# Side-chain replacements in a nanobody against a UspA protein

The target is a nucleotide-binding universal stress protein of the UspA family, from Desulfovibrionaceae.

Target sequence: MKILMALDPFGDSKKVLDEAVRQAKSLNAMLTILAVAETFRDTEHDYAGLSGANEALFTQVRRKADAVKLEAIKHGVPPTVIVEAGPSPAQNILDWAEEEDADLIVMGHREKKGLDRFLLGSVTAKVIAHAQCSVFVVR

Starting nanobody, numbered sequentially like the target: DVQLQASGGGSVQAGGSLRLSCVASQNLDIFDAMGWYRQVPGSQRERVALIIQDNINYAGSVEGRFTISRDNAKNSIYLQMNNLKPEDSAVYYCRATVFNNYWGQGTQVTVSS

Backbone model:
């Protein structure tokens, strides 16, 4: 049994983590935390590699993911963690769910912007629409 | 940056074995995930074997026949392919992930009946 938790690196992760841990314990499942660093589409690959914005973004997302990992460990569910860049976080989530044969995706219902509390975030909506496994959306 | 070089492909008869190698230009411990993928012309690239930190996943079609492994001292990952079948014929790519995805150039495996 494999669970993929999609971590919003800039939002409140507590409710999503609590649910992912609960599901992992209940199902005796392995937990992967995927944190996607959303990058703008560029016309050039990051061959410049030295962009301070991308390095700062990676560092910030990695720190958040590592903190969430430590919280999961405290609850007895040691996860694996992937930090990945992408212009389309929904696609990163869908691809990794397929890559590890995830049985369940656990994620929040809104993006960090939170513009309309009755609408799903665009990432969440795309994941629900295209996932090959069950999706647990945490409010 | 990160460069991956895949090698070890070739032609074998069904039932044969091959061992693929992928050498990274960086220490393997920096990667969150490493793996092998394959692609036949006209199809999407598909996962063969994947290491996510300490966890290993295989495609169902290769489980029990293929073994992924790593040698940190040589910055290399390997795919031991046993009991090869014609449907295993493809270009095999290694992949490594840390923030970005890095891909090897591919190595051709051809299995004849």
């Amino acid at each position: 049994m494999k669970i993929l938790m999609a971590l919003d690196p800039f939002g409140d992760s507590k409710k999503v983590l609590d649910e992912a841990v609960r599901q992992a314990k209940s199902l005796n499942a392995m937990l992967t935390i995927l944190a996607v660093a959303e990058t703008f589409r560029d016309t050039e690959h990051d061959y410049a590699g030295l962009s301070g914005a991308n390095e700062a973004l990676f560092t910030q997302v990695r720190r958040k993911a590592d903190a969430v990992k430590l919280e999961a460990i405290k609850h007895g569910v040691p996860p694996t963690v992937i930090v990945e860049a992408g212009p389309s976080p929904a696609q990163n989530i869908l691809d990794w769910a397929e890559e590890e044969d995830a049985d369940l995706i656990v994620m929040g219902h809104r993006e960090k912007k939170g513009l309309d509390r009755f609408l799903l975030g665009s990432v969440t909506a795309k994941v629900i629409a295209h996932a090959q496994c069950s999706v647990f959306v945490v409010r | 940056d990160v460069q991956l070089q895949a090698s070890g492909g070739g032609s074998v008869q069904a039932g044969g074995s091959l061992r693929l190698s992928c050498v990274a230009s960086q220490n393997l411990d920096i990667f969150d995930a490493m793996g092998w993928y394959r692609q036949v012309p006209g199809s999407q690239r598909e996962r063969v074997a994947l290491i996510i930190q300490d966890n290993i996943n295989y495609a169902g079609s290769v489980e029990g026949r293929f073994t992924i492994s790593r040698d940190n001292a040589k910055n290399s990952i390997y795919l031991q392919m046993n009991n090869l079948k014609p449907e295993d014929s493809a270009v095999y790519y290694c992949r490594a992930t840390v923030f970005n995805n890095y891909w090897g150039q591919g190595t051709q495996v051809t299995v004849s009946s």

All structures and outcomes here are computed predictions, with no laboratory measurement behind them.

## F99Y

Relative to the starting design, our first reference, F99Y is predicted to favor complex formation. The binder's Phe99, in CDR3, lies against the target's Ala37, Asn54, Phe58 and Ala85 and makes backbone hydrogen bonds with Val83 and Ala85. Tyrosine keeps those bonds and the Phe58 contact, trades the other packing for Val83, and adds a hydrogen bond to Arg62. Gaining a polar group while keeping the ring plausibly helps. This variant becomes the reference.

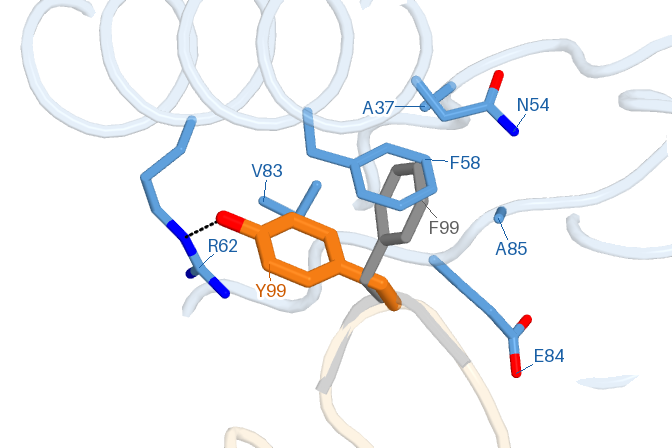
F99Y, with the old side chain gray, the new one orange, and target residues including Phe58, Arg62 and Val83 blue. In every panel, a dashed line is a polar contact in that particular model; some don't hold up in repeat predictions, and the text doesn't count them.

## Y99E

In terms of predicted binding, Y99E makes the binder far inferior to the reference. The variant cannot be placed reliably on the target, so its contacts are unknown. Glutamate probably suits Phe58 and Val83 poorly, offering a charge where tyrosine offers a broad ring. Tyr99 stays.

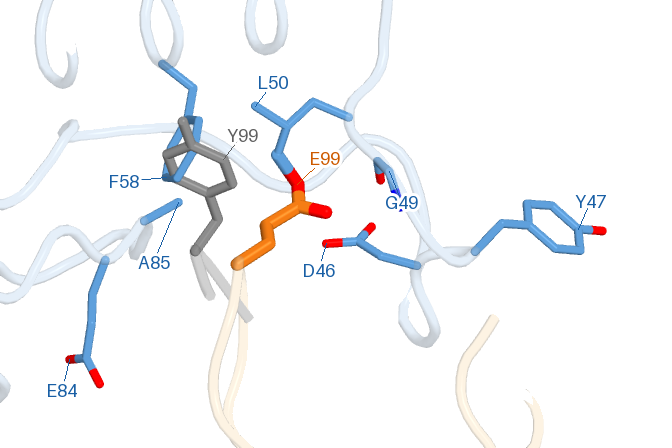
Y99E near the target's Phe58, Glu84 and Ala85.

## T97I

Given T97I, the variant is expected to fall far short of the reference. Thr97 in CDR3 rests against the target's Glu84 and Trp96, whereas isoleucine yields no dependable complex. The larger side chain may crowd this spot, or the hydroxyl may be missed. Thr97 is kept.

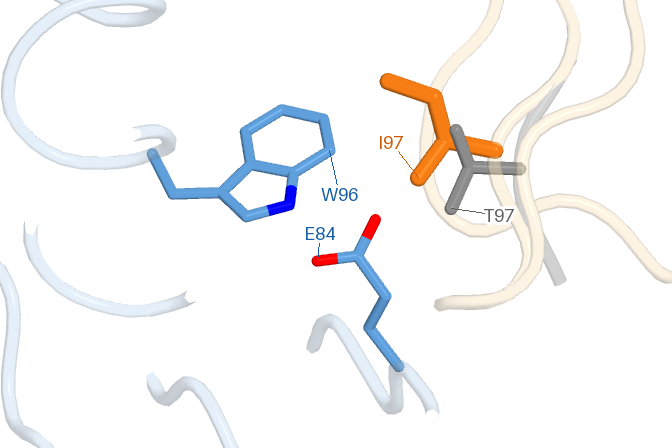
T97I laid onto the earlier design's pose, beside the target's Glu84 and Trp96.

## D32E

Relative to the reference, D32E makes a much poorer binder in the prediction. Asp32 in CDR1 forms a salt bridge with the target's Arg62, touches Ile82 and hydrogen-bonds to the Val83 backbone. Glutamate preserves the charge, yet its binding arrangement is uncertain. Its extra methylene may put the carboxylate out of register with these partners, so Asp32 remains.

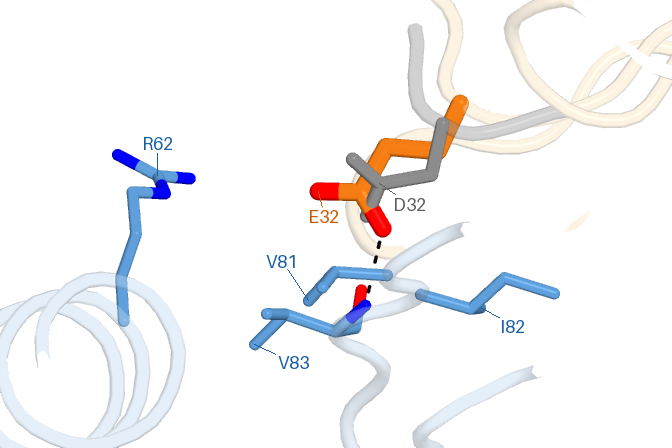
D32E with the target's Arg62, Ile82 and Val83.

## L50G

L50G seems to strongly disfavor the modelled complex. The binder's Leu50, in CDR2, lies against the target's Trp96 and Glu99, and with glycine no credible docking emerges. Removing the side chain could leave a cavity and loosen the binder's own strand. The reference keeps leucine.

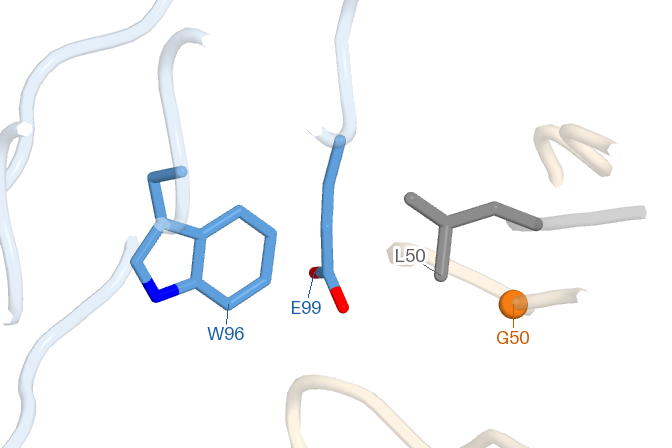
The binder's L50G replacement beside the target's Trp96 and Glu99.

## I52N

For target binding, I52N presumably leaves the binder far inferior to the reference. Ile52 in CDR2 contacts the target's Ile82 and Glu100, while the asparagine variant finds no convincing position. A polar amide is likely a poor partner for the hydrocarbon side chain of Ile82. The replacement is dropped.

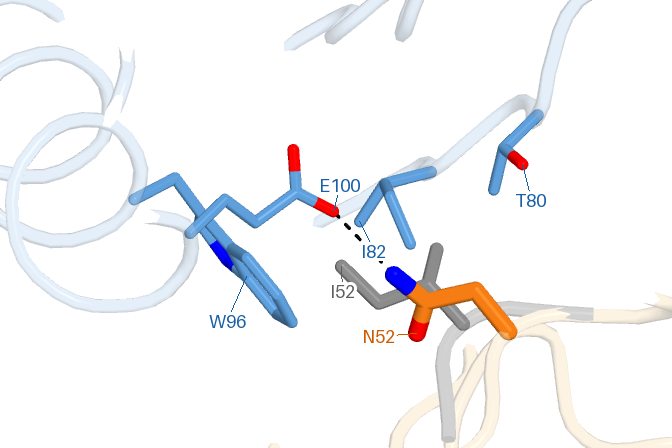
I52N among the target's Thr80, Ile82, Trp96 and Glu100.

## N55R

With N55R, the variant is expected to surpass the reference. Asn55 in CDR2 touches only the target's Met30. Arginine also reaches Thr80 and hydrogen-bonds to the backbone of Leu31 and Pro78, while the binder's Gln53 gains a hydrogen bond to the target's Lys69. These additions may contribute, although the comparison cannot tell us which matter. Arg55 joins Tyr99 in the new reference.

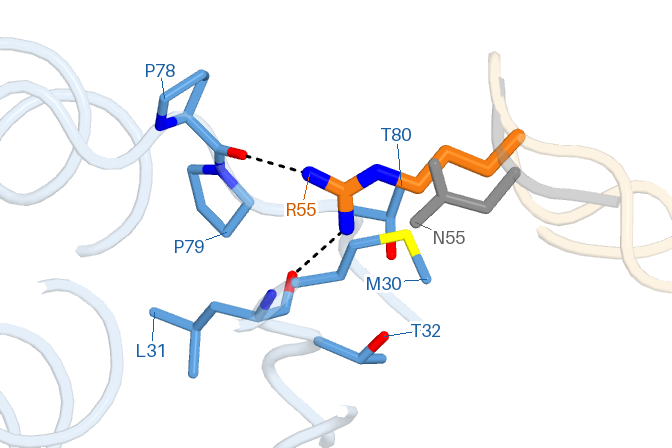
N55R with the target's Met30, Leu31, Pro78 and Thr80.

## I52V

Compared with the reference, I52V gives a roughly equivalent predicted binder. Ile52 now touches the target's Thr80, Ile82 and Glu100. Valine retains Thr80 and Ile82, and the binder's Asn57 picks up a hydrogen bond to Glu100. Unlike asparagine, valine stays nonpolar, which probably explains the tolerance. With no clear gain, Ile52 stays.

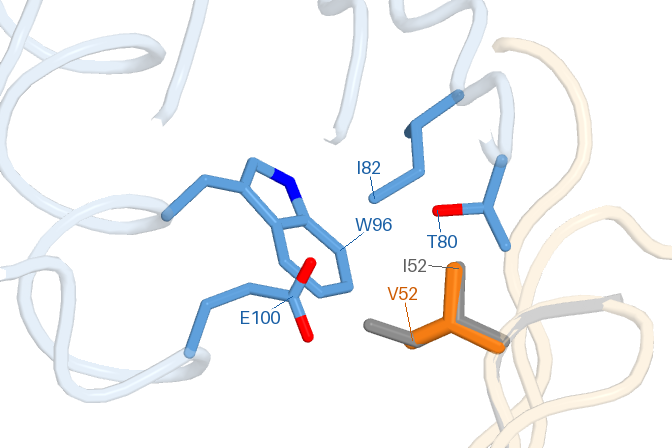
I52V beside the target's Thr80, Ile82 and Glu100.

## I52L

I52L seems to leave predicted complex formation about unchanged. Leucine gives up the target's Thr80 and Ile82, keeps Glu100 and meets Trp96. The binder's Arg55 loses its bond to Pro78 but gains a hydrogen bond to Thr32 and a salt bridge with Glu100. Its Gln53 lets go of Lys69 and Val81, and its Tyr99 settles against Arg62. These exchanges apparently balance, suggesting that nonpolar character matters more at position 52 than exact shape. The reference is unchanged.

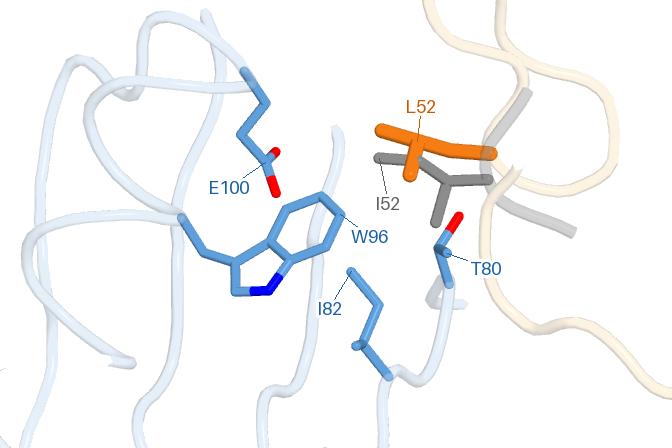
I52L among the target's Thr80, Ile82, Trp96 and Glu100.

## D32L

In modelled binding, D32L makes the binder far inferior to the reference, and no trustworthy complex results. Leucine can reproduce neither aspartate's salt bridge to the target's Arg62 nor its side-chain hydrogen bonding. Taken with D32E, this suggests that the site needs both the charge and the short reach. Asp32 is retained.

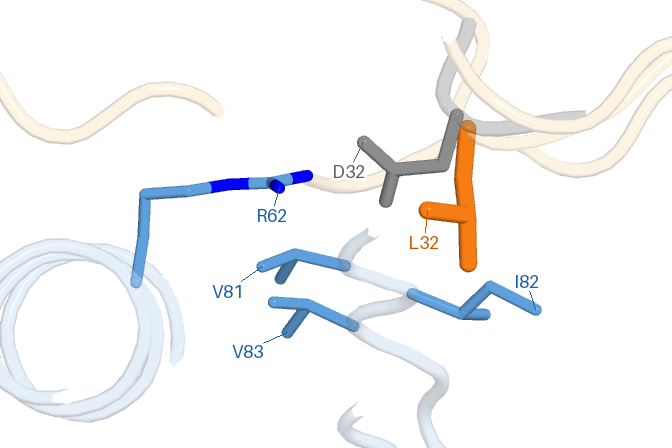
D32L laid onto the earlier design's pose, near the target's Arg62, Ile82 and Val83.

## N101F

Given N101F, binding is expected to fall well below that of the reference. Asn101 in CDR3 hydrogen-bonds to the target's Glu84, and the phenylalanine variant has no well-defined placement. A rigid, nonpolar ring cannot supply that bond and may shield the carboxylate from water. It is not adopted.

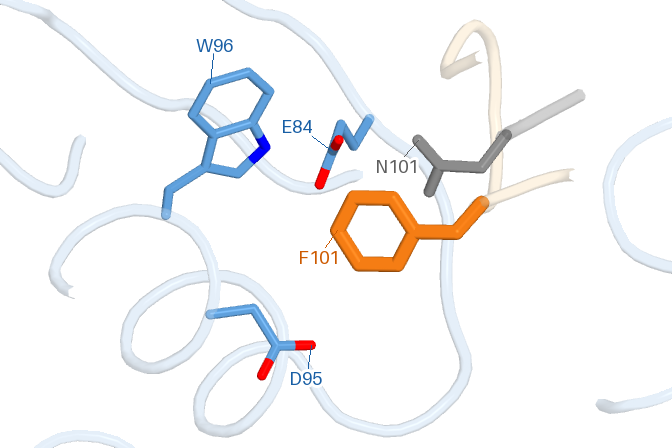
N101F near the target's Glu84, Asp95 and Trp96.

## R55G

Relative to the reference, R55G makes a far poorer predicted binder. Arginine's contacts with the target's Met30, Thr80, Leu31 and Pro78 give way to an uncertain complex. Losing them could matter, but glycine also frees the backbone and may unsettle CDR2. This variant cannot separate the two effects, and Arg55 stays.

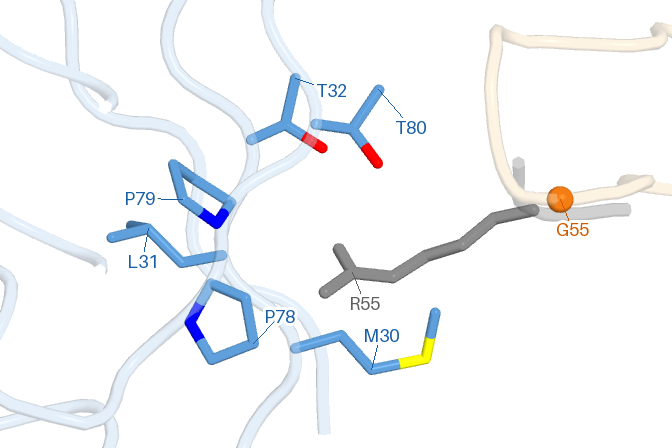
R55G with the target's Met30, Leu31, Pro78 and Thr80.

## Y99A

Y99A is predicted to strongly disfavor complex formation. Alanine still touches the target's Phe58 and keeps the backbone hydrogen bonds to Val83 and Ala85, but loses the packing against Val83. Backbone pairing alone is apparently not enough, and the aromatic bulk probably does much of the work. Tyr99 remains, although its earlier hydrogen bond to Arg62 is absent from this reference.

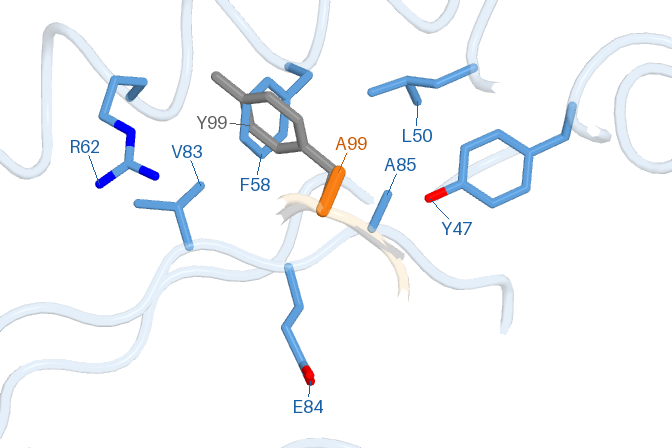
Y99A near the target's Phe58, Val83 and Ala85.

## N101R

In terms of binding the target, N101R presumably makes the binder superior to the reference. Where asparagine hydrogen-bonds to the target's Glu84, arginine lies along both Glu84 and Asp95 and forms salt bridges with them. Meanwhile the binder's Asn57 loses its bond to Lys2, and its Arg95 leaves Glu84 and Trp96. A long, flexible cation seems to suit this acidic patch well enough to outweigh those losses. The reference now carries Tyr99, Arg55 and Arg101.

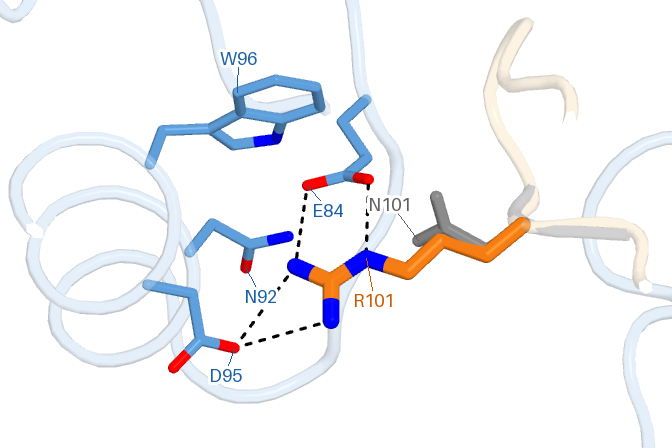
N101R with the target's Glu84, Asn92, Asp95 and Trp96.

## R55A

With R55A, the variant is expected to roughly equal the reference. Arg55 here contacts the target's Met30 and Thr80 and bonds to the Leu31 backbone, whereas alanine only grazes Met30 and Thr80. Arginine's contacts thus look dispensable, at least with Arg101 present. That points toward backbone flexibility as glycine's problem, although glycine was tried in a different reference. Arg55 is kept.

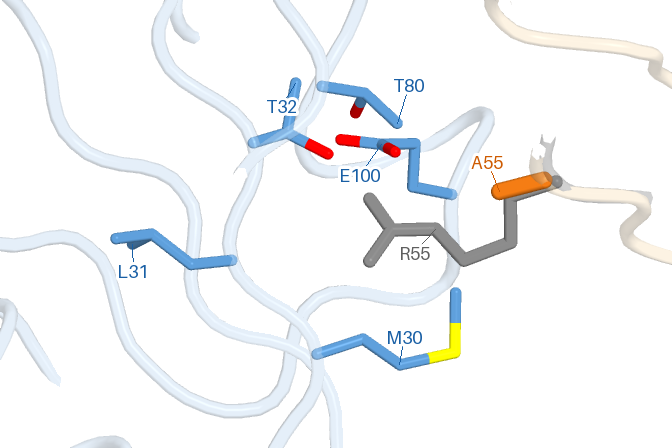
R55A beside the target's Met30, Leu31 and Thr80.

## Y102H

Against the reference, Y102H yields an about equivalent binder in the prediction. Tyr102 in CDR3 only brushes the target's Ala48, and histidine makes no persistent contact. Exchanging one ring for another at the edge of the interface appears to cost little. Tyr102 stays.

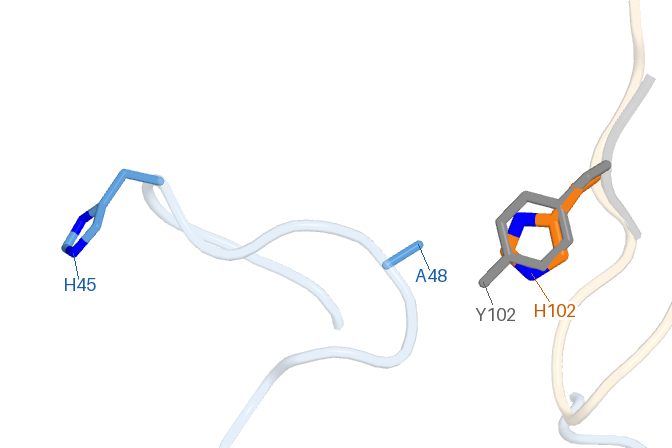
Y102H near the target's His45 and Ala48.

## R95E

R95E seems to disfavor the modelled complex. The binder's Arg95, in CDR3, now forms a salt bridge with the target's Glu99, while glutamate has no lasting partner. The binder's Arg101 also switches its salt bridge from the target's Asp95 to Glu99. Charge reversal beside an acidic surface likely adds repulsion and draws Arg101 away to compensate. Arg95 is retained.

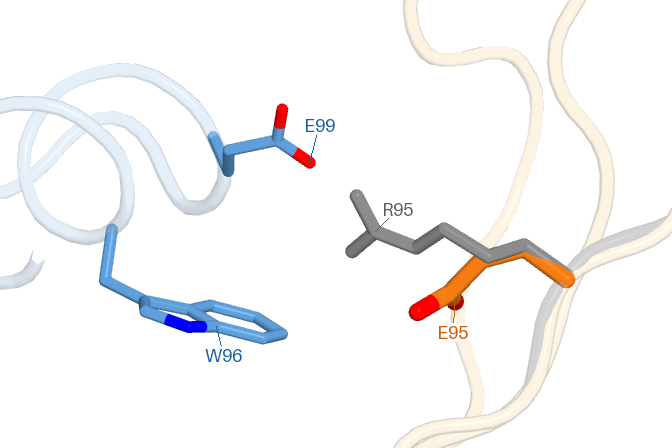
R95E beside the target's Trp96 and Glu99.

## Y102A

In predicted binding, Y102A leaves the binder inferior to the reference. Like histidine, alanine loses the faint contact with the target's Ala48. The target's Trp96 also exchanges the binder's Thr97 for Leu50 and Arg95, and the binder's Asn57 regains its bond to Lys2. These contacts do not clearly explain the decline; perhaps a ring at position 102 supports the shape of CDR3. The replacement is not kept.

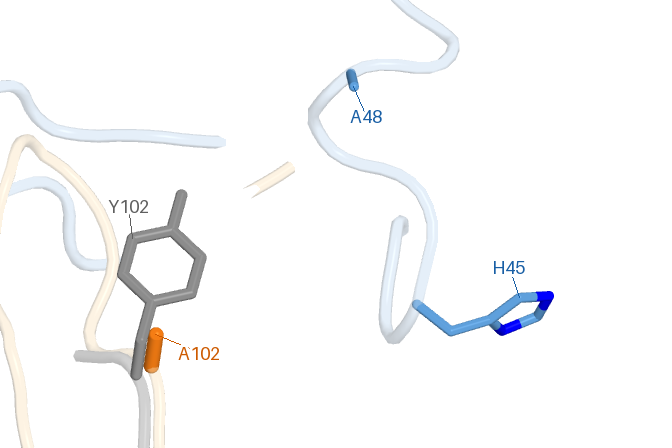
Y102A near the target's His45 and Ala48.

## The final design

The best design overall combines F99Y, N55R and N101R. It has a confidently modelled interface and is predicted to bind far better than the starting nanobody.

Final sequence: DVQLQASGGGSVQAGGSLRLSCVASQNLDIFDAMGWYRQVPGSQRERVALIIQDRINYAGSVEGRFTISRDNAKNSIYLQMNNLKPEDSAVYYCRATVYNRYWGQGTQVTVSS

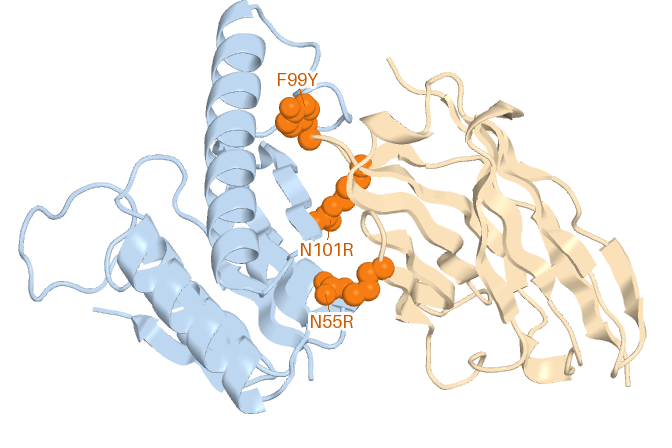
The final complex, with the target pale blue, the binder pale orange and the side chains that differ from the start as orange spheres.

## What this target wants from a binder

The predictions favor a binder that covers the target's strand from Thr80 to Ala85 and the neighboring helices. Binder position 99 needs an aromatic ring, preferably tyrosine, against Phe58, along with backbone pairing to Val83 and Ala85. Position 32 calls for aspartate opposite Arg62. Arginines at binder positions 95 and 101 complement the target's acidic Glu84, Asp95 and Glu99. The binder's framework Tyr37 and Arg47 also engage the target's Glu99, and Arg47 pairs with Asp101, though neither binder position was varied.

Around the target's Ile82 and Trp96, the models favor keeping the binder's Leu50, a small Thr97 and an aliphatic residue at 52. Position 55 accepts arginine or, with Arg101 present, alanine, and position 102 accepts tyrosine or histidine.

The replacements to avoid, according to the predictions, are glycine at 50 or 55, glutamate or leucine at 32, asparagine at 52, glutamate at 95 or 99, isoleucine at 97, phenylalanine at 101, and alanine at 99 or 102.